Side-chain swaps in a minibinder against archaeal NusA

The target is an archaeal probable transcription termination protein, NusA, or possibly one domain of it. Its binding site spans helices, strands and loops, combining hydrophobic side chains and accessible backbone with many lysines and arginines and a few acidic residues.

Target sequence: MGEIVLSNETVQCINLASKYSGAAIRDCIIEDDRIVFIVEKGQLGIAIGSKAKNLQRLRSLFKKAVKFVEFDEDKTRFVQNLCKPYEVKKITFEGNDGADIVRIEVNPRDKSKLIGKSGRNINMIRKMAQRHHLIKDVQII

The starting design is a 65-residue minibinder that meets this site with two helices, chiefly the second.

Starting sequence: QSVEDMSPEEKEVFKKVANRILDRMLDIYDDILKALGPGGDEEIRYDIGYLMNDVDETKFEVERL

Folding the sequences together gives this model.
């Protein structure tokens, strides 16, 4: 089901990444210096390619860093995937109206990296969690 | 954060060394994936994939110094 509206720019980026990687790509977020692609479950290896050749080709093509994250219909697994490579110690979900607030516990030394410069990474995690699951907010504790 | 305090010559040496190390890391990760084979542990494959992603993001940062 298409619950997500994709811009023309987003569709073009997805098509290029799919063409050069051979992976089925569900969505992307285009940031100033990075593009994050959501790939279908099981296809991370295809997306990256041998010796990361697909990543390197796409980085050269887009002139931006490229990150792949696997979709998962299990919201816990999807949130964990968004946080990789950082280990999630605990995830809790709380919500009253059918949409959850997700609280993520990580090692304190990873917290600033998971948040990212000017909140870039936590904003990506929030947007993707919201777009692909019934989640209204993501908080790192 | 002192890479930005380096002379242009020092930056070029750093970039070359860092990129060489990062390429070796990608080779090592790829070798691990080959050793696991197509039927290997799925969770290990996912973790290696994300690590390769992180290495490539780091290469992007280094190249832009």
């Amino acid at each position: 089901m298409g619950e997500i509206v994709l811009s023309n720019e987003t569709v073009q980026c997805i098509n290029l990444a799919s063409k050069y990687s051979g992976a089925a790509i569900r969505d992307c977020i285009i940031e100033d210096d990075r593009i994050v692609f959501i790939v279908e479950k099981g296809q991370l290896g295809i997306a990256i390619g041998s010796k990361a050749k697909n990543l390197q080709r796409l980085r050269s093509l887009f002139k931006k860093a490229v990150k792949f994250v696997e979709f998962d219909e299990d919201k816990t697994r999807f949130v964990q995937n968004l946080c990789k490579p950082y280990e999630v110690k605990k995830i809790t979900f709380e919500g009253n109206d059918g949409a959850d607030i997700v609280r993520i516990e990580v090692n304190p030394r990873d917290k600033s990296k998971l948040i990212g410069k000017s909140g870039r990474n936590i904003n990506m995690i929030r947007k993707m969690a919201q777009r692909h699951h019934l989640i209204k907010d993501v908080q790192i504790i | 954060q002192s890479v930005e305090d380096m002379s242009p010559e020092e930056k070029e040496v750093f970039k070359k060394v860092a990129n060489r190390i990062l390429d070796r890391m990608l080779d090592i990760y790829d070798d691990i994936l080959k050793a696991l084979g197509p039927g290997g542990d799925e969770e290990i494959r996912y973790d290696i994939g994300y690590l390769m992603n992180d290495v490539d993001e780091t290469k992007f940062e280094v190249e832009r110094l």

All structures described here, and all gains, losses and neutral effects, are computed rather than measured. Each mutant is built on and compared with the baseline, meaning the best design so far. Every swap is in the binder, and residues of the target are labelled as such.

1. Together, p.Asp30Glu, p.Asn53Asp and p.Asp56Ala are expected to weaken the complex. In the baseline, Asp30 hydrogen-bonds to target Ser50 and the backbone of target Lys51, Asn53 bonds to the backbone of target Val66 and Phe68, and Asp56 forms a salt bridge with target Arg59. The mutant cannot be placed reliably on the target, so its contacts are unknown, and no single swap can be blamed.

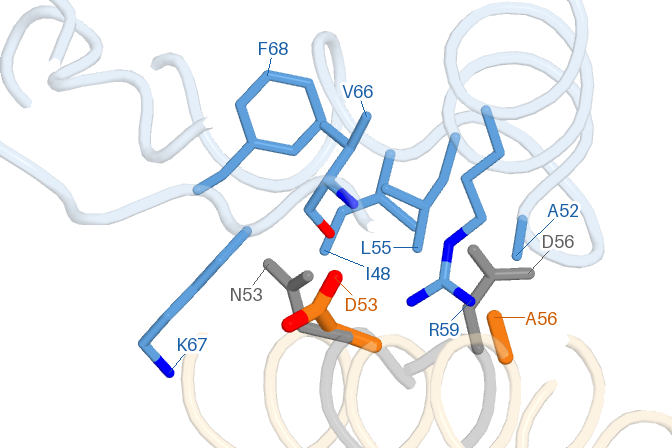
Swaps p.Asn53Asp and p.Asp56Ala, with old side chains in gray, new ones in orange, and target residues including Leu55, Arg59, Val66 and Phe68 in blue. Dashes in these pictures mark polar contacts in a single prediction; the description keeps to bonds found in a majority of the models.

2. Once p.Asn53Tyr is introduced, the design is predicted to become a weaker binder. Asn53 lies against target Leu55 and Lys67 while bonding to the backbone of a target strand. A bulky ring probably cannot reproduce the amide's interactions there, although the mutant's modelled position is too uncertain to confirm this.

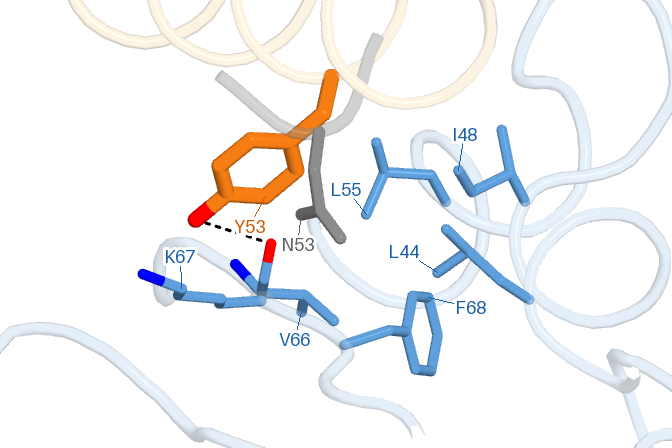
Swap p.Asn53Tyr with target Leu55, Val66, Lys67 and Phe68.

3. Modelling p.Asp27Glu with p.Asp56Leu suggests poorer binding. The original aspartates form salt bridges with target Lys51 and Arg59, respectively. One swap lengthens an acid and the other removes a charge, but no dependable arrangement of the complex emerges, and their effects cannot be separated.

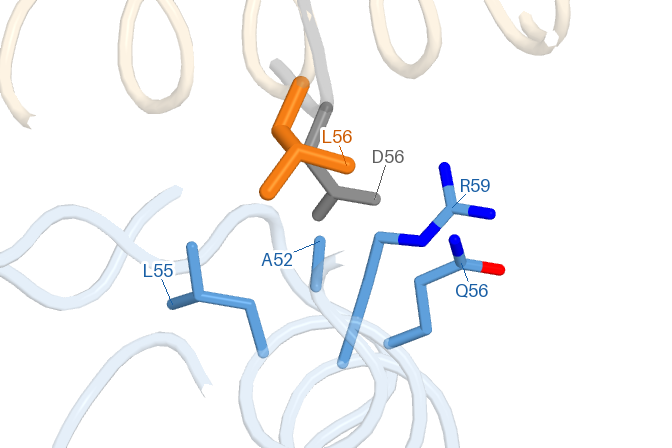
Swap p.Asp56Leu with target Ala52, Leu55, Gln56 and Arg59.

4. With p.Asn53Gln in place, the binder is predicted to bind more tightly. The longer amide keeps the backbone hydrogen bond to target Phe68, gives up the one to target Val66, and adds packing against target Ile48 and Phe68. That packing may outweigh losses elsewhere: Tyr46 leaves target Gly42, Met52 leaves target Ile48, and Tyr50 loses its bond to the backbone of target Glu70. This mutant becomes the baseline.

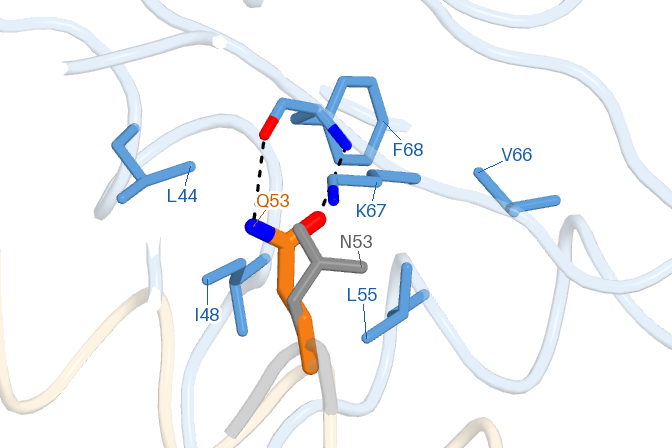
Swap p.Asn53Gln with target Ile48, Leu55, Val66, Lys67 and Phe68.

5. For this binder, p.Lys34Leu with p.Asp56Gln is computed to hinder binding. Lys34, on the first helix, has no lasting contact with the target, whereas Asp56 pairs with target Arg59. Losing that charge pair is a plausible cause, but the swaps are not tested apart and the mutant's placement is uncertain.

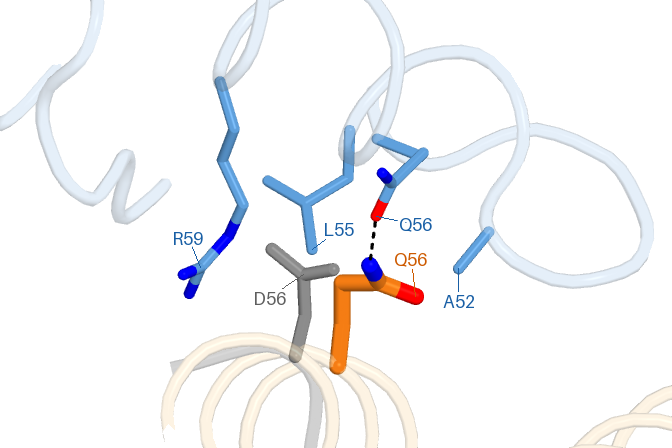
Swap p.Asp56Gln with target Ala52, Leu55, Gln56 and Arg59.

6. According to the prediction, p.Asp56Leu alone makes the binder worse at holding the target. Leucine rests against target Leu55 and Gln56 but cannot form a salt bridge with target Arg59. Binder Glu63 also loses its bridge to that arginine, and Phe60 parts from target Lys64 and Ala65. Added contacts from Tyr50 to target Val69 and Glu70 apparently do not compensate.

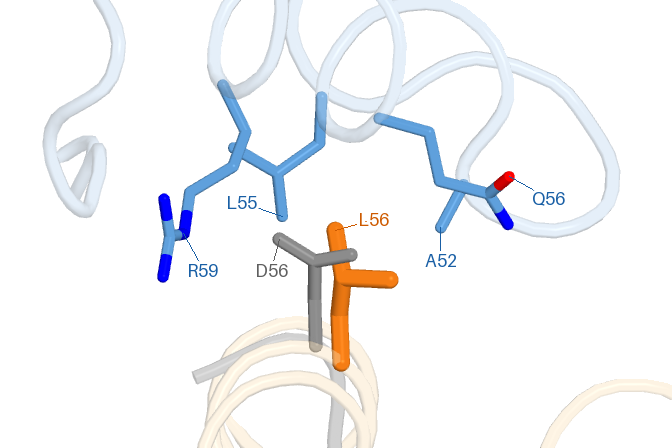
Swap p.Asp56Leu beside target Leu55, Gln56 and Arg59.

7. The pair p.Gln53Asn and p.Asp56Met is expected to weaken the complex greatly. It reverses the favorable swap of mutant 4 and removes the charge that position 56 offers to target Arg59. Both changes may contribute, but the model gives no trustworthy view of the new contacts.

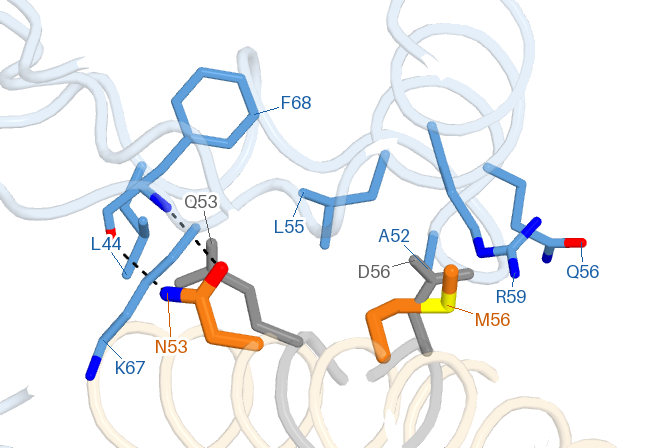
Swaps p.Gln53Asn and p.Asp56Met with target Leu55, Arg59, Lys67 and Phe68.

8. Once p.Asp56Glu is introduced, predicted binding becomes weaker. Glutamate keeps the salt bridge with target Arg59 and the contact with target Leu55, and also reaches target Ala52 and Gln56. Elsewhere, Glu43 loses its bridge to target Lys84. The local contacts do not explain the decline, which suggests that length matters here as well as charge.

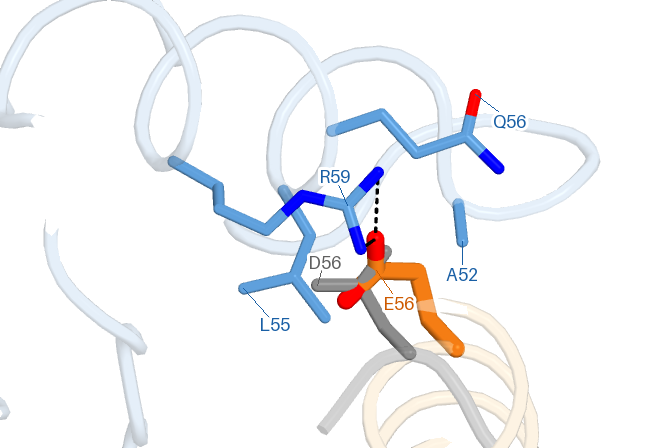
Swap p.Asp56Glu with target Ala52, Leu55, Gln56 and Arg59.

9. Modelling p.Glu42Lys with p.Tyr46Asp suggests far better binding. Glu42 has no stable partner on the target, whereas Lys42 forms a salt bridge with target Glu70. Tyr46 had packed against and hydrogen-bonded to that glutamate; the smaller Asp46 lies against target Leu44, with its charge still near the like-charged target Glu70. Tyr50 gains contacts with target Val69 and the target Glu70 backbone, and Leu51 meets target Pro85, while Asp30 loses its bond to target Ser50. The new bridge and packing may outweigh the repulsion, though neither swap is isolated. Both enter the baseline.

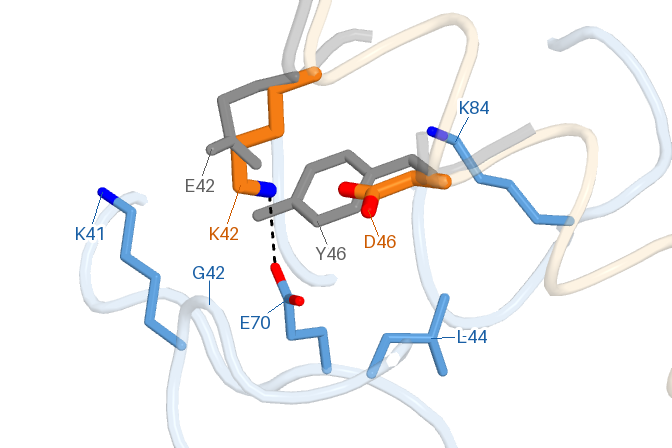
Swaps p.Glu42Lys and p.Tyr46Asp with target Gly42, Leu44, Glu70 and Lys84.

10. With p.Asp46Gln in place, the binder is predicted to bind more loosely. Glutamine removes the like-charge pairing and hydrogen-bonds to target Glu70 and Lys84, but leaves target Leu44. Binder Lys42 loses its bridge to target Glu70, and Glu57 its contact with target Ala65. Glutamine may compete with Lys42 for the same partner, so relieving an apparent repulsion could cost a more useful interaction.

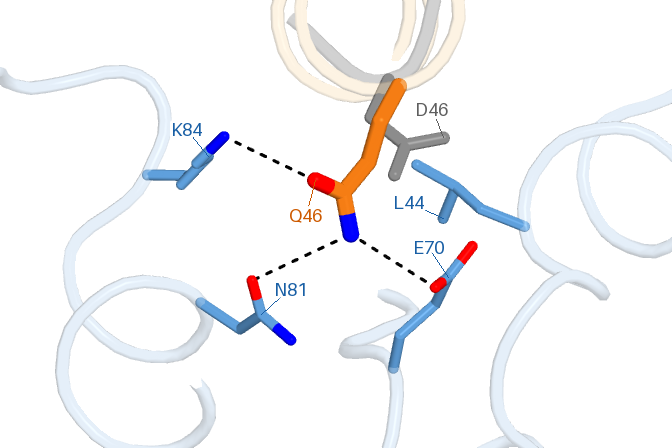
Swap p.Asp46Gln with target Leu44, Glu70, Asn81 and Lys84.

11. For this binder, combining p.Lys42Gly, p.Asp46Ile and p.Tyr50Asp is computed to hinder binding severely. Gly42 loses the bridge to target Glu70, and glycine generally destabilizes helices. Asp50 touches only target Lys84, giving up the tyrosine's packing on target Leu44, Val69 and Pro85 and its backbone hydrogen bond. Binder Leu51 and Asp54 also leave target Pro85. Ile46 does pack against target Leu44, Glu70 and Lys84, but this and gains elsewhere appear insufficient against the combined losses.

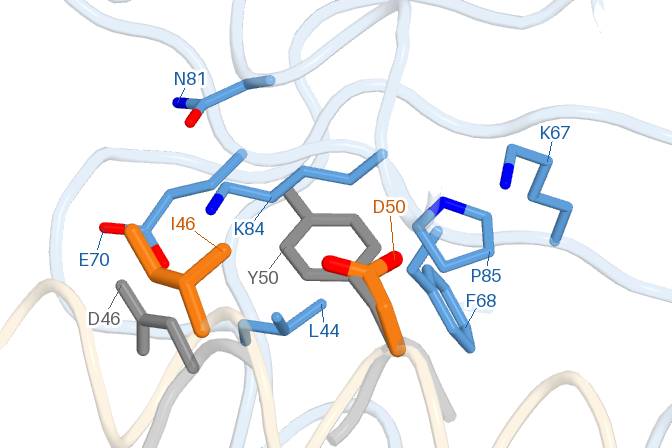
Swaps p.Asp46Ile and p.Tyr50Asp with target Leu44, Glu70, Lys84 and Pro85.

12. According to the prediction, p.Glu63Asp makes the binder no better or worse at holding the target. Either acid, near the end of the second helix, forms a salt bridge with target Arg59, so length seems less critical than at position 56. The baseline keeps Glu63.

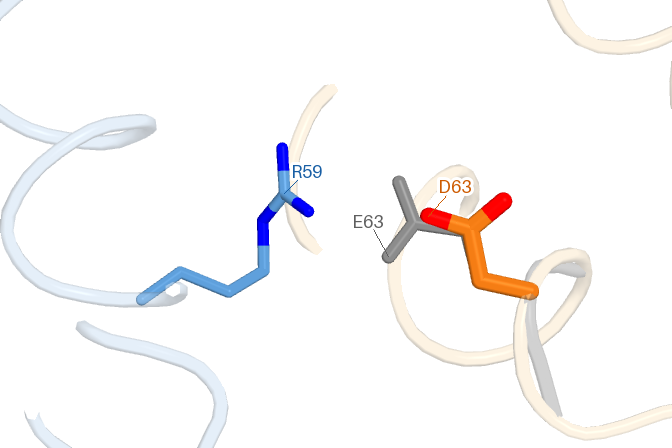
Swap p.Glu63Asp with target Arg59.

13. Together, p.Gln53Asn, p.Asp54Phe and p.Glu63Asp are expected to strengthen the complex. Asn53 regains the backbone bond to target Val66 while giving up packing on target Ile48 and Phe68. Phe54, like the aspartate before it, lies on target Pro85, and Asp63 keeps the bridge to target Arg59. A few contacts lapse, including the bridge from Glu43 to target Lys84. An aromatic face suits a proline ring better than a carboxylate does, a plausible explanation, but Phe54 is not tested alone. All three swaps enter the baseline.

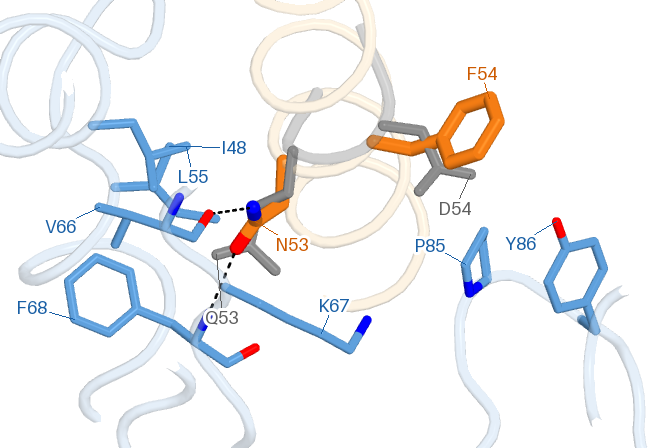
Swaps p.Gln53Asn and p.Asp54Phe with target Val66, Phe68, Pro85 and Tyr86.

14. Once p.Asp46Met, p.Glu57Asp and p.Arg64Asn are introduced, the design is predicted to become a much weaker binder. Met46 only grazes target Leu44, Glu70 and Asn81, and Lys42 again loses its salt bridge. Asp57 gives up the packing on target Lys67 and merely brushes target Ala65. Asn64 loses the arginine's packing and salt bridge with target Asp33. Contact thins at every swapped position, so the cost may be shared.

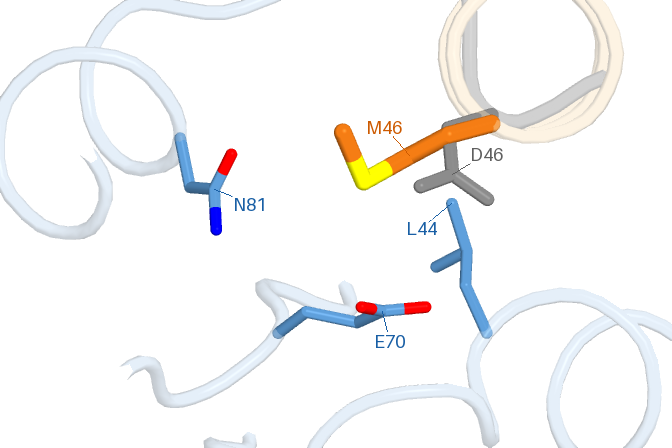
Swap p.Asp46Met with target Leu44, Glu70 and Asn81.

15. Modelling p.Phe60Lys suggests far poorer binding. Phe60 packs against target Arg59, Lys63, Lys64 and Ala65. Lysine still reaches all but target Lys63, yet it replaces a broad nonpolar ring with a positive charge among basic residues, which is probably unfavorable. Asn53 also loses its bond to target Val66, and Arg64 its packing on target Asp33. Gains elsewhere, including a bridge from Glu57 to target Arg34, do not appear to compensate.

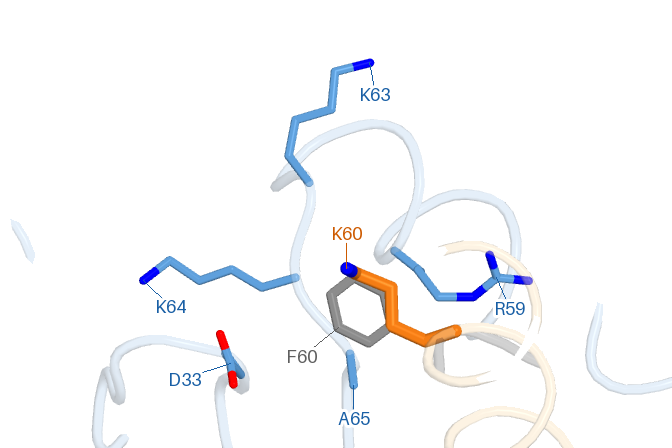
Swap p.Phe60Lys with target Arg59, Lys63, Lys64 and Ala65.

16. With p.Glu57Arg and p.Arg64Tyr in place, the binder is predicted to bind far more loosely. Arg57 leaves target Lys67 for target Ala65 and bridges to target Asp33, but sits close to target Arg34 and Arg120. Tyr64 loses the original bridge to target Asp33 and scarcely reaches target Lys63. Asn53 also parts from target Leu55 and Val66. Repulsion among the arginines and the lost contacts may both contribute.

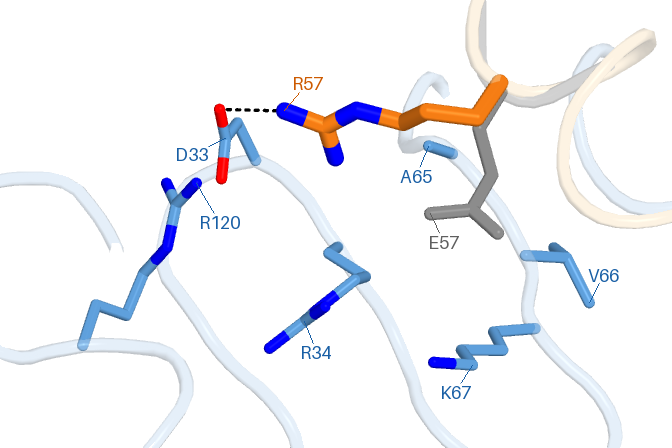
Swap p.Glu57Arg with target Asp33, Arg34, Ala65, Lys67 and Arg120.

17. For this binder, p.Asp56Met is computed to hinder binding. Methionine packs along target Ala52, Leu55 and Gln56 but forfeits the bridge to target Arg59. Although Glu57 gains a bridge to target Arg34, Asn53 loses target Leu55 and Val66, and Phe54 leaves target Pro85. As with leucine and glutamate, a larger side chain here seems to disturb contacts elsewhere.

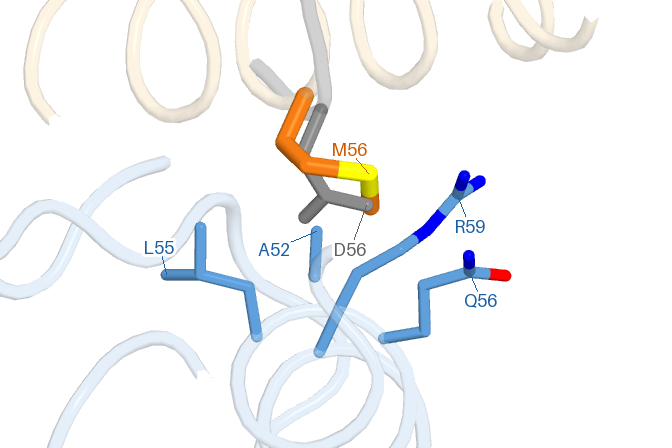
Swap p.Asp56Met with target Ala52, Leu55, Gln56 and Arg59.

18. According to the prediction, p.Leu51Met with p.Phe54Tyr leaves the binder's hold on the target about the same. Met51 packs against target Pro85, which Leu51 only skims, and Tyr54 preserves the aromatic contact with that proline. The extra packing brings no evident benefit in this pairing, and neither swap is kept.

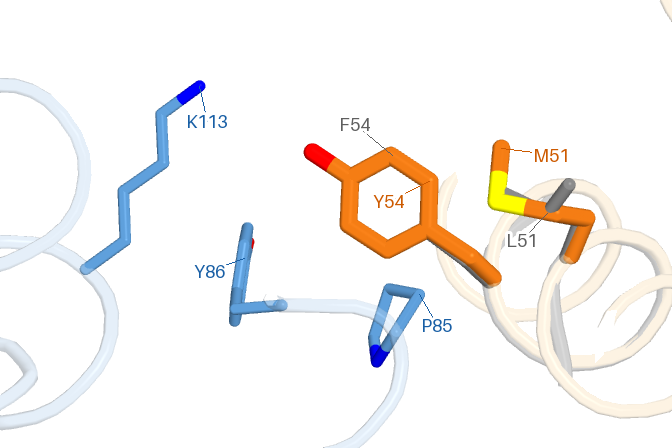
Swaps p.Leu51Met and p.Phe54Tyr with target Pro85, Tyr86 and Lys113.

The best design overall is mutant 13, which has a confidently modelled interface and is predicted to bind far better than the start. It carries p.Glu42Lys, p.Tyr46Asp, p.Asp54Phe and p.Glu63Asp, with position 53 back at asparagine.

Final sequence: QSVEDMSPEEKEVFKKVANRILDRMLDIYDDILKALGPGGDKEIRDDIGYLMNFVDETKFEVDRL

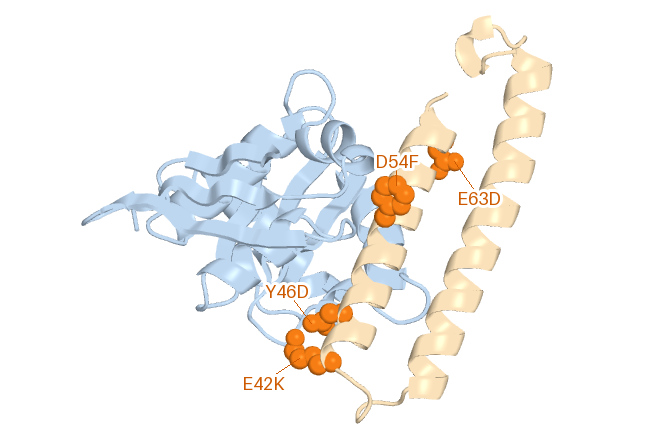
The whole final complex, with the target in pale blue, the binder in pale orange, and side chains that differ from the start as orange spheres.

The predictions favor a second helix that combines aromatic packing with matched charges. The aromatic residues are Tyr50 against target Leu44, Lys84 and Pro85, phenylalanine or possibly tyrosine at 54 on target Pro85, and Phe60 against the basic patch around target Lys63. Position 53 suits a neutral amide that bonds to the target's strand backbone: glutamine wins the direct comparison, although the best design has asparagine.

Among charged residues, the predictions favor aspartate specifically at 56 and either acid at 63, both facing target Arg59, and Lys42 facing target Glu70 with the short Asp46 beside it. The best design also keeps Glu57 against target Lys67, and salt bridges from Asp27, Glu43, Asp47 and Arg64 to target Lys51, Arg77, Lys84 and Asp33, respectively, though none of these is tested alone. The predictions disfavor larger or uncharged residues at 56, tyrosine at 53, glutamine at 46 and lysine at 60. Less certainly, because the evidence comes from combined swaps, they also disfavor arginine at 57 and the removal of Lys42, Tyr50 or Arg64.